# Fitting a nanobody to a Bacillus DJ-1/PfpI protein

How does a binder hold a surface that mixes oily side chains with acidic groups and exposed backbone? Nonpolar patches favor burial, while polar atoms that lose their water need new partners. The target here is a DJ-1/PfpI domain-containing protein from Bacillus, possibly just one domain of it, and the binder is a 119-residue nanobody. All structures and outcomes are computed, and only experiments could confirm them.

Target sequence: MKKILLFVYPTFAEFEITVATALLKKKYEIITAGLTKEMIISETGLQVQPHIELSEVRVEEYEGIIIPGGDEIHMKEAKPLFQLFVNFLSKEN

Starting nanobody: QVQLQESGGGLVQSGGSLRLSCAASRNGVNIVATGWYRQAPGNQRELVASIYDGGETHYVDSVKGRFTISRDIAENTVYLQMNSLNPEDTAVYYCKGLARRGSLFRKYWGKGTQVTVSS

Numbering is sequential along each chain, with no antibody scheme. Each round edits the nanobody and is compared with the working design, the best one so far.

## Round 1

Q: What does L104F do in the nanobody's CDR3 loop?

A: Computed binding goes down. Leu104 rests against the target's Ile4 and Leu24, whereas the phenylalanine variant has no reliably modelled pose. A rigid ring may suit this nonpolar spot less well than a branched chain. Leucine stays.

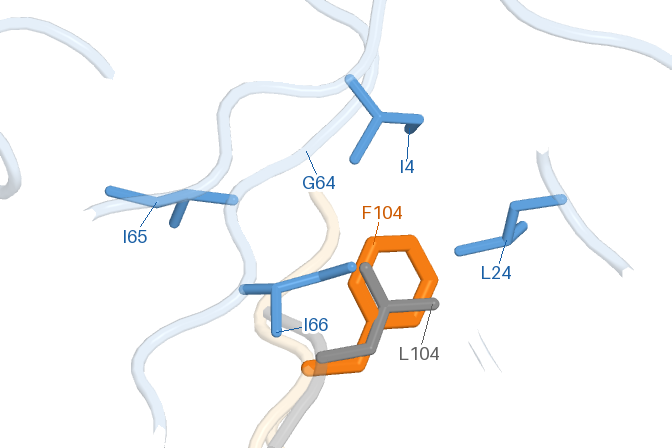
L104F near the target's Ile4 and Leu24, with the old side chain gray, the new one orange and target residues blue. In every panel, a dashed line is a polar contact in that particular model; the discussion ignores those that don't recur across predictions.

## Round 2

Q: How does the CDR3 pair L98I/S103K fare?

A: It is a better predicted binder and becomes the working design. Leu98 touches the target's Phe85, and isoleucine adds Phe88 and Leu89. Lys103 keeps serine's backbone hydrogen bond to the target's Ile67, lies against Glu16, Ile17 and Gly69, and forms a salt bridge with Asp71. Either wider nonpolar contact or charge pairing could help; their shares are unknown.

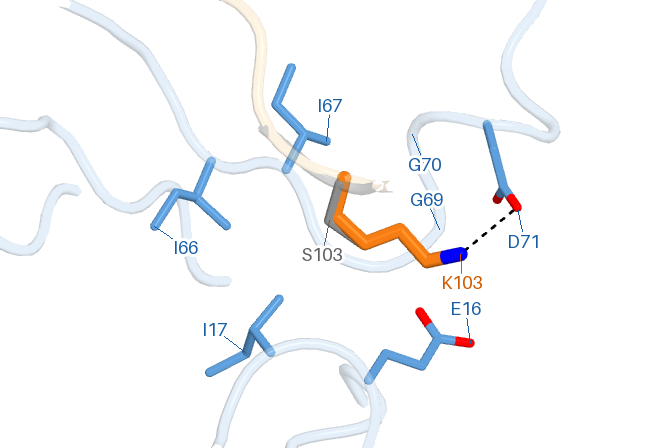
S103K with the target's Glu16, Ile17, Ile67 and Asp71.

## Round 3

Q: What follows from G35I in CDR1?

A: The variant ranks worse. Gly35 only grazes the target's Leu89, while isoleucine presses on Leu89 and Ser90. However, the nanobody's Tyr37 loses hydrogen bonds to the backbone of target Leu89 and Lys91, and its Leu47 leaves Ser90. The added bulk probably displaces useful neighbors, so glycine remains.

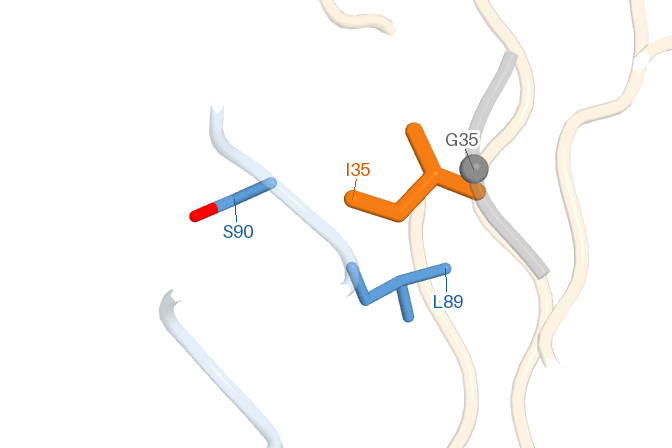
G35I beside the target's Leu89 and Ser90.

## Round 4

Q: What happens with K107R in CDR3?

A: It comes out ahead in the prediction and is carried forward. Lys107 hydrogen-bonds to the backbone of the target's Val59, Tyr62, Glu63 and Asn93. Arginine keeps only the Tyr62 bond, along with packing against Phe88 and Asn93. Its flat, charged tip can suit backbone oxygens and aromatic rings, but the contacts themselves do not explain the gain.

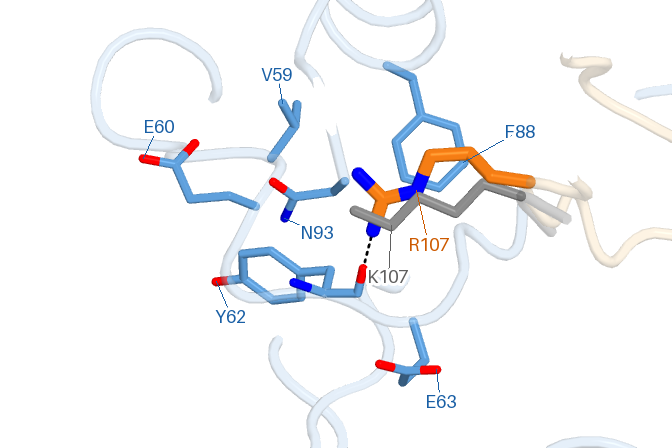
K107R among the target's Val59, Tyr62, Phe88 and Asn93.

## Round 5

Q: Where does A33V/F105I, in CDR1 and CDR3, leave the design?

A: Far behind in the prediction, and without a dependable pose. Ala33 barely reaches the target's Leu89. Phe105 pairs its backbone with the target's Ile65 and covers Ile67, Gly70 and Phe85. Losing that broad ring is a plausible cause, though valine could also crowd the interface. Neither edit is kept.

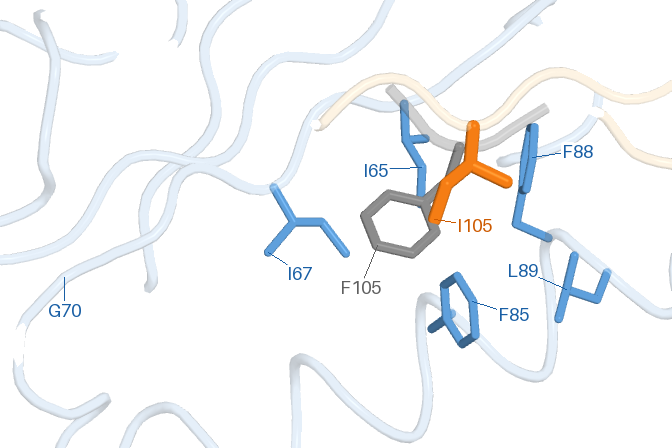
F105I with the target's Ile65, Ile67, Gly70 and Phe85.

## Round 6

Q: How does S50L in CDR2 affect the prediction?

A: Computed binding drops sharply, so serine stays. Leucine turns a glancing touch on the target's Leu89 into real packing. Meanwhile the nanobody's Leu47 loses target Ser90, and its Arg100 and Lys103 lose Asp71, with Lys103 switching to Glu16. The larger side chain may shift how the whole binder sits.

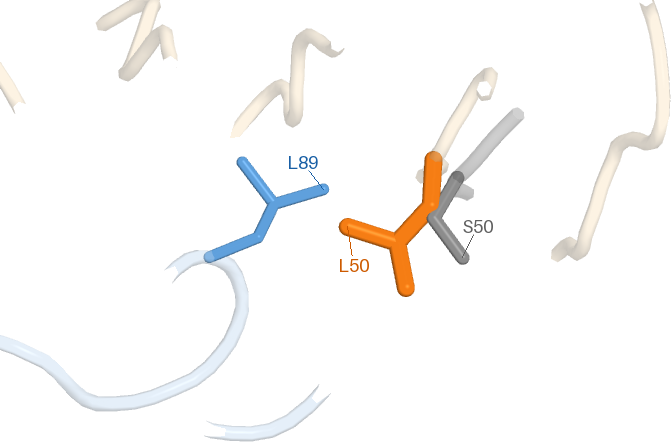
S50L next to the target's Leu89.

## Round 7

Q: What comes of R100Q/R107K, both in CDR3?

A: The pair is a poorer predicted binder and is dropped. Arg100 lies against the target's Asp71, but neutral glutamine finds no lasting partner. Lys107 keeps arginine's contacts and adds a backbone bond to target Asn93. Removing a positive charge near an acid may hurt, but undoing round 4 could also account for the loss.

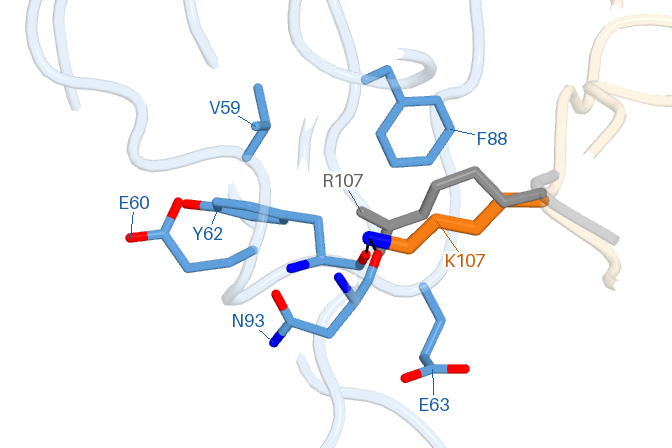
R107K with the target's Tyr62, Phe88 and Asn93.

## Round 8

Q: What is the effect of R106M in CDR3?

A: It ranks worse, and arginine is retained. Arg106 only skims the target's Tyr28, Glu63, Gly64 and Phe88, whereas methionine settles against Ile4 and Glu63. Elsewhere, the nanobody's Arg100 and Lys103 lose target Asp71. Even a loosely placed positive charge may be useful near acidic Glu63.

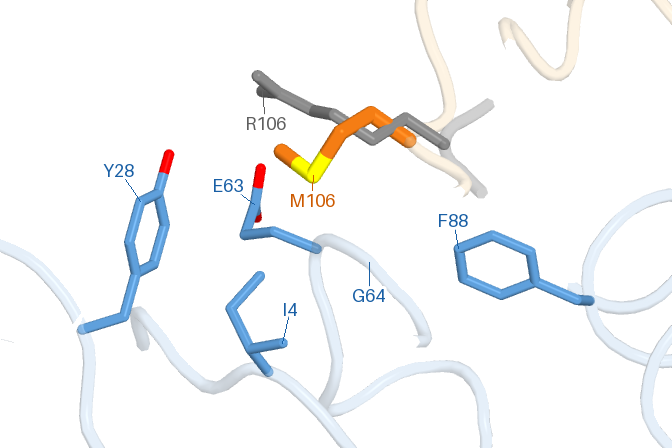
R106M near the target's Ile4, Tyr28 and Glu63.

## Round 9

Q: How does K103V/R107K in CDR3 compare?

A: Computed binding falls, and the working design stands. Val103 keeps the backbone bond to the target's Ile67 and touches Glu16 and Ile66, but gives up Ile17 and the Asp71 salt bridge. Lys107 regains backbone bonds to target Val59, Glu63 and Asn93. Those extra bonds do not rescue the pair, and neither edit can be blamed alone.

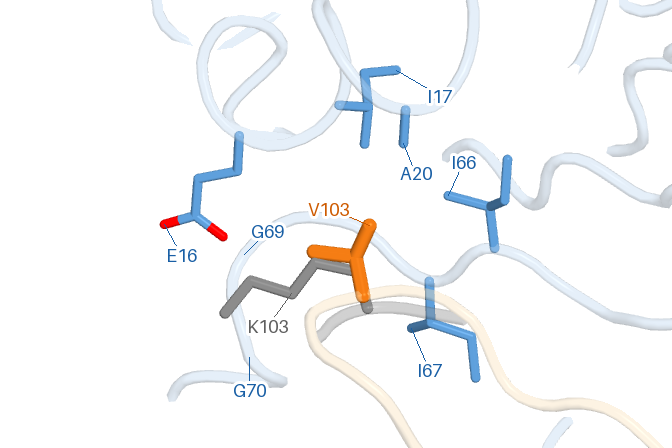
K103V with the target's Glu16, Ile17, Ile66 and Ile67.

## Round 10

Q: What does R107Y do in CDR3?

A: It ranks far worse and is discarded. Arg107 bonds to the backbone of the target's Tyr62 and lies along Phe88 and Asn93; with tyrosine, the model finds no trustworthy arrangement. A stiff, neutral ring probably cannot replace a flexible, positively charged donor here.

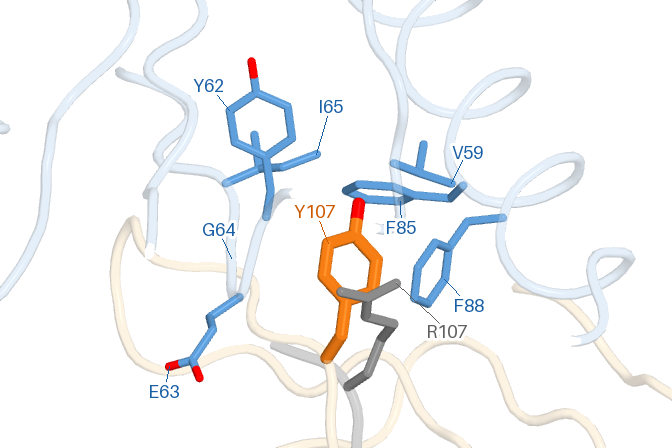
R107Y beside the target's Tyr62 and Phe88.

## Round 11

Q: How does the design respond to G35D in CDR1?

A: It becomes a much poorer predicted binder, with no convincing pose. Aspartate puts both bulk and charge where glycine just brushes the target's oily Leu89. Since isoleucine also lost ground, space seems tight, and burying a charge may add to the cost. Gly35 stays.

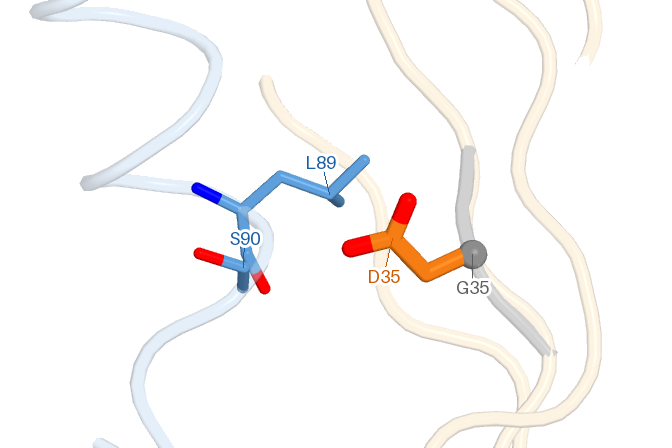
G35D, laid onto the earlier design's pose, near the target's Leu89 and Ser90.

## Round 12

Q: What results from Y52S/G54S in CDR2?

A: The pair falls far behind in the prediction and is set aside. Tyr52 spans the target's Phe82, Val86 and Leu89, while serine scarcely reaches Phe82. Position 54 goes from brushing target Lys76 to no stable contact. Uncovering the nonpolar helix face is the likelier cause, though the edits are not separated.

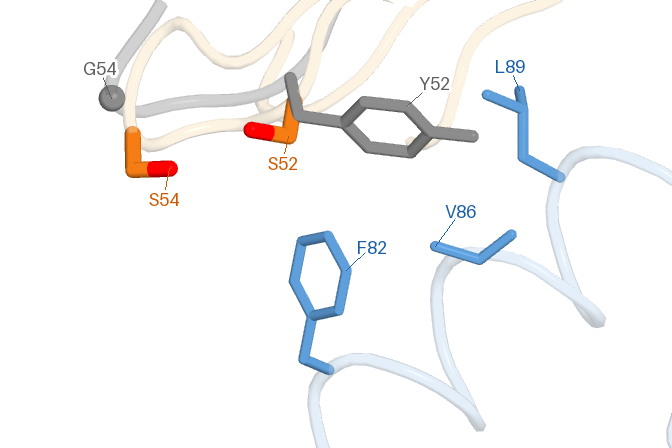
Y52S/G54S with the target's Phe82, Val86 and Leu89.

## Round 13

Q: Where does R107W in CDR3 rank?

A: Far worse than the working design, which keeps arginine. Tryptophan retains the backbone bond to the target's Tyr62 and spreads over Tyr62, Glu63, Gly64, Ile65 and Phe88, but leaves Asn93. The nanobody's Lys96 loses its bond to target Leu89, and its Ile98 loses Phe88. As with tyrosine, a bulky neutral ring seems ill suited despite its broad surface.

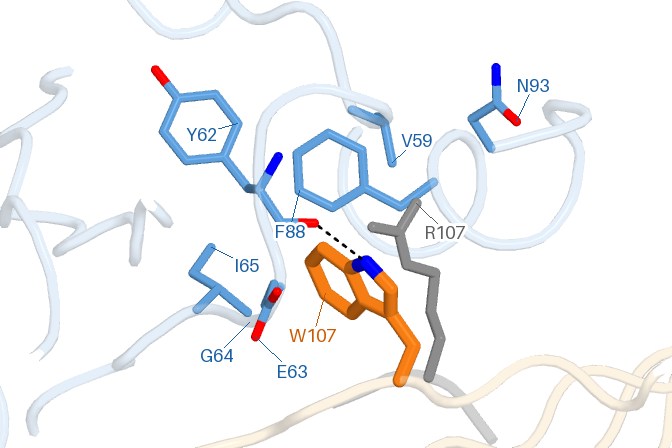
R107W with the target's Tyr62, Glu63, Ile65 and Phe88.

## Round 14

Q: What happens with K96G, at the base of CDR3?

A: Computed binding goes down steeply, so lysine stays. Lys96 donates hydrogen bonds to the backbone of the target's Phe88, Leu89 and Lys91, and glycine holds nothing. A helix ends here, and such ends expose carbonyl oxygens that favor a positive group. Lysine probably serves as that cap.

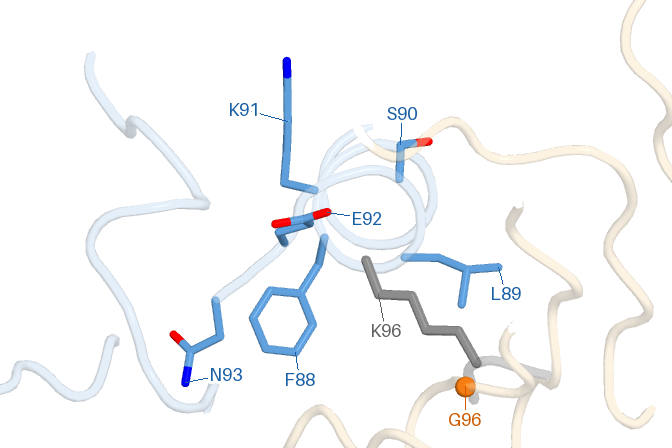
K96G near the target's Phe88, Leu89 and Lys91.

## Round 15

Q: How does L104I in CDR3 fare?

A: It ranks better and joins the working design. Leucine now touches the target's Ile4 and Gly64, while isoleucine meets Leu24, Gly64 and Ile66. The two are equal in size, so earlier branching probably gives a better fit. The gain comes even though the nanobody's Lys96 and Lys103 lose bonds to the backbone of target Phe88 and Ile67, respectively.

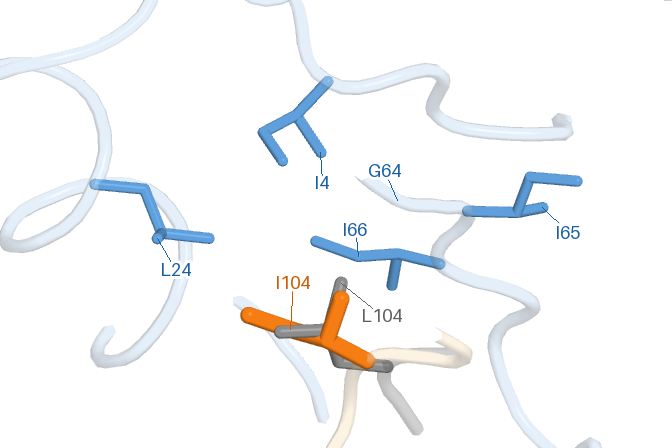
L104I among the target's Ile4, Leu24, Gly64 and Ile66.

## Round 16

Q: What does I104F do at the same position?

A: It comes out behind in the prediction, and isoleucine remains. The ring contacts the target's Ile4, Gly64, Ile65 and Ile66 but misses Leu24. Both bonds lost in round 15 return, without making up the difference. Together with round 1, this suggests a preference for a compact aliphatic chain.

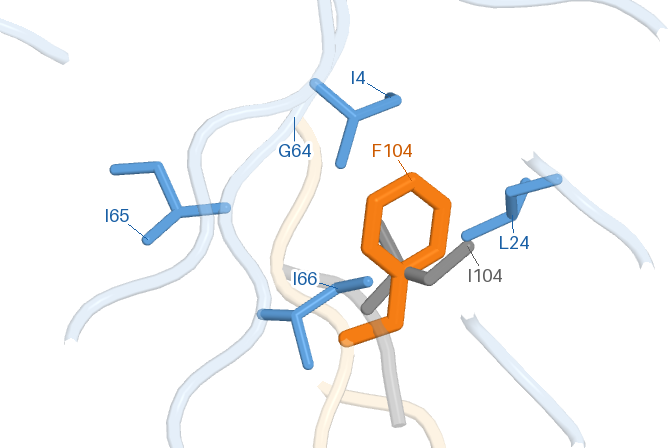
I104F with the target's Ile4, Leu24, Ile65 and Ile66.

## Round 17

Q: What follows from Y52F/R107K, in CDR2 and CDR3?

A: The result is a far poorer predicted binder and is not kept. Phe52 holds the target's Val86 and Leu89 but loses Phe82, as does the nanobody's Glu56. Lys107 adds packing on target Glu63 but lacks the backbone bond that arginine now makes to Val59. Both edits are conservative, and the contacts do not fully explain so large a drop.

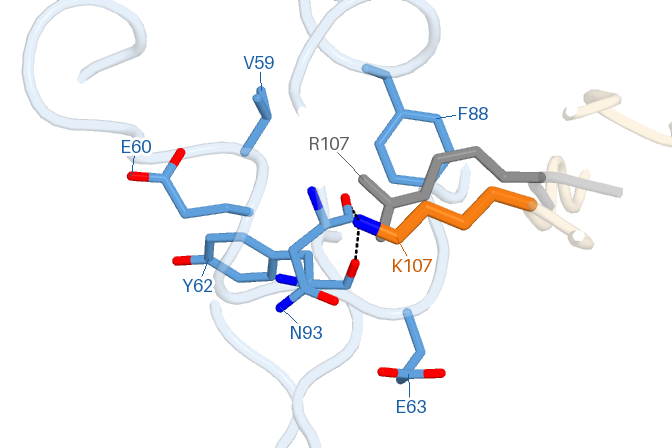
R107K with the target's Val59, Tyr62, Glu63 and Phe88.

## Round 18

Q: How does K103N/R106N in CDR3 turn out?

A: Computed binding declines, leaving the working design unchanged. Lys103 lies against the target's Ile17 and Ala20; asparagine loses Ala20 but hydrogen-bonds to Glu16 and the Ile67 backbone. Asn106 replaces arginine's faint contacts with a bond to the target's Glu63 backbone. However, the nanobody's Ile104 leaves target Leu24 and Ile66. Lost packing and two fewer positive charges may outweigh the new bonds.

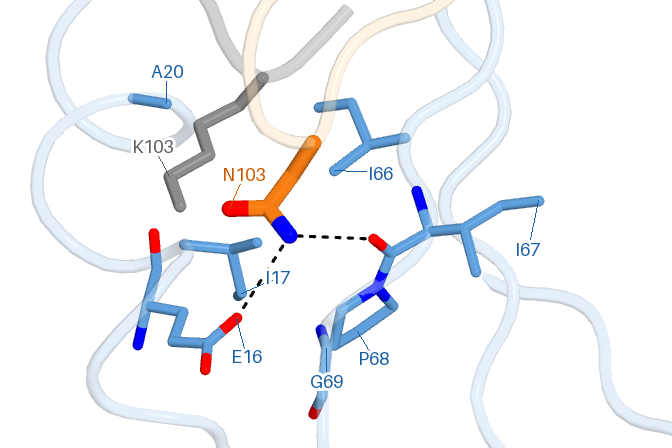
K103N with the target's Glu16, Ile17, Ala20 and Ile67.

## What this target wants from a binder

The best design is that of round 15, carrying L98I/S103K/L104I/K107R. It ranks far better than the start, with a confidently predicted interface.

Final nanobody: QVQLQESGGGLVQSGGSLRLSCAASRNGVNIVATGWYRQAPGNQRELVASIYDGGETHYVDSVKGRFTISRDIAENTVYLQMNSLNPEDTAVYYCKGIARRGKIFRRYWGKGTQVTVSS

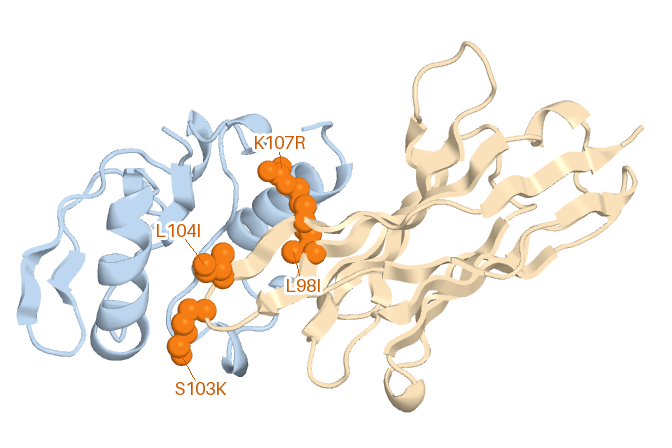
The final complex, with the target pale blue, the binder pale orange and side chains that differ from the start as orange spheres.

The predictions favor well-fitted nonpolar cover. The binder's Tyr52 lies on target Phe82, Val86 and Leu89, and its Ile98 on Phe85, Phe88 and Leu89. Its Phe105 covers Ile65, Ile67 and Phe85 while pairing with the Ile65 backbone. These three were changed only in paired edits, whereas single edits support isoleucine at 104, against target Leu24 and Ile66.

They also favor donors facing exposed target backbone: binder Lys96 at Leu89 and Lys91, and Arg107 at Val59 and Tyr62. The binder's untested Tyr37 bonds to Leu89 and Ser90. Long, positive side chains appear useful at binder positions 100, 103 and 106, although in the final model Arg100 holds the salt bridge to target Asp71 and Lys103 packs against Ile17 and Ala20.

The predictions argue against enlarging binder Gly35 or Ser50, placing rings at 104 or 107, and removing the Lys96 side chain. New contacts at an edited position often come with losses nearby, so each edit is best judged across the whole interface.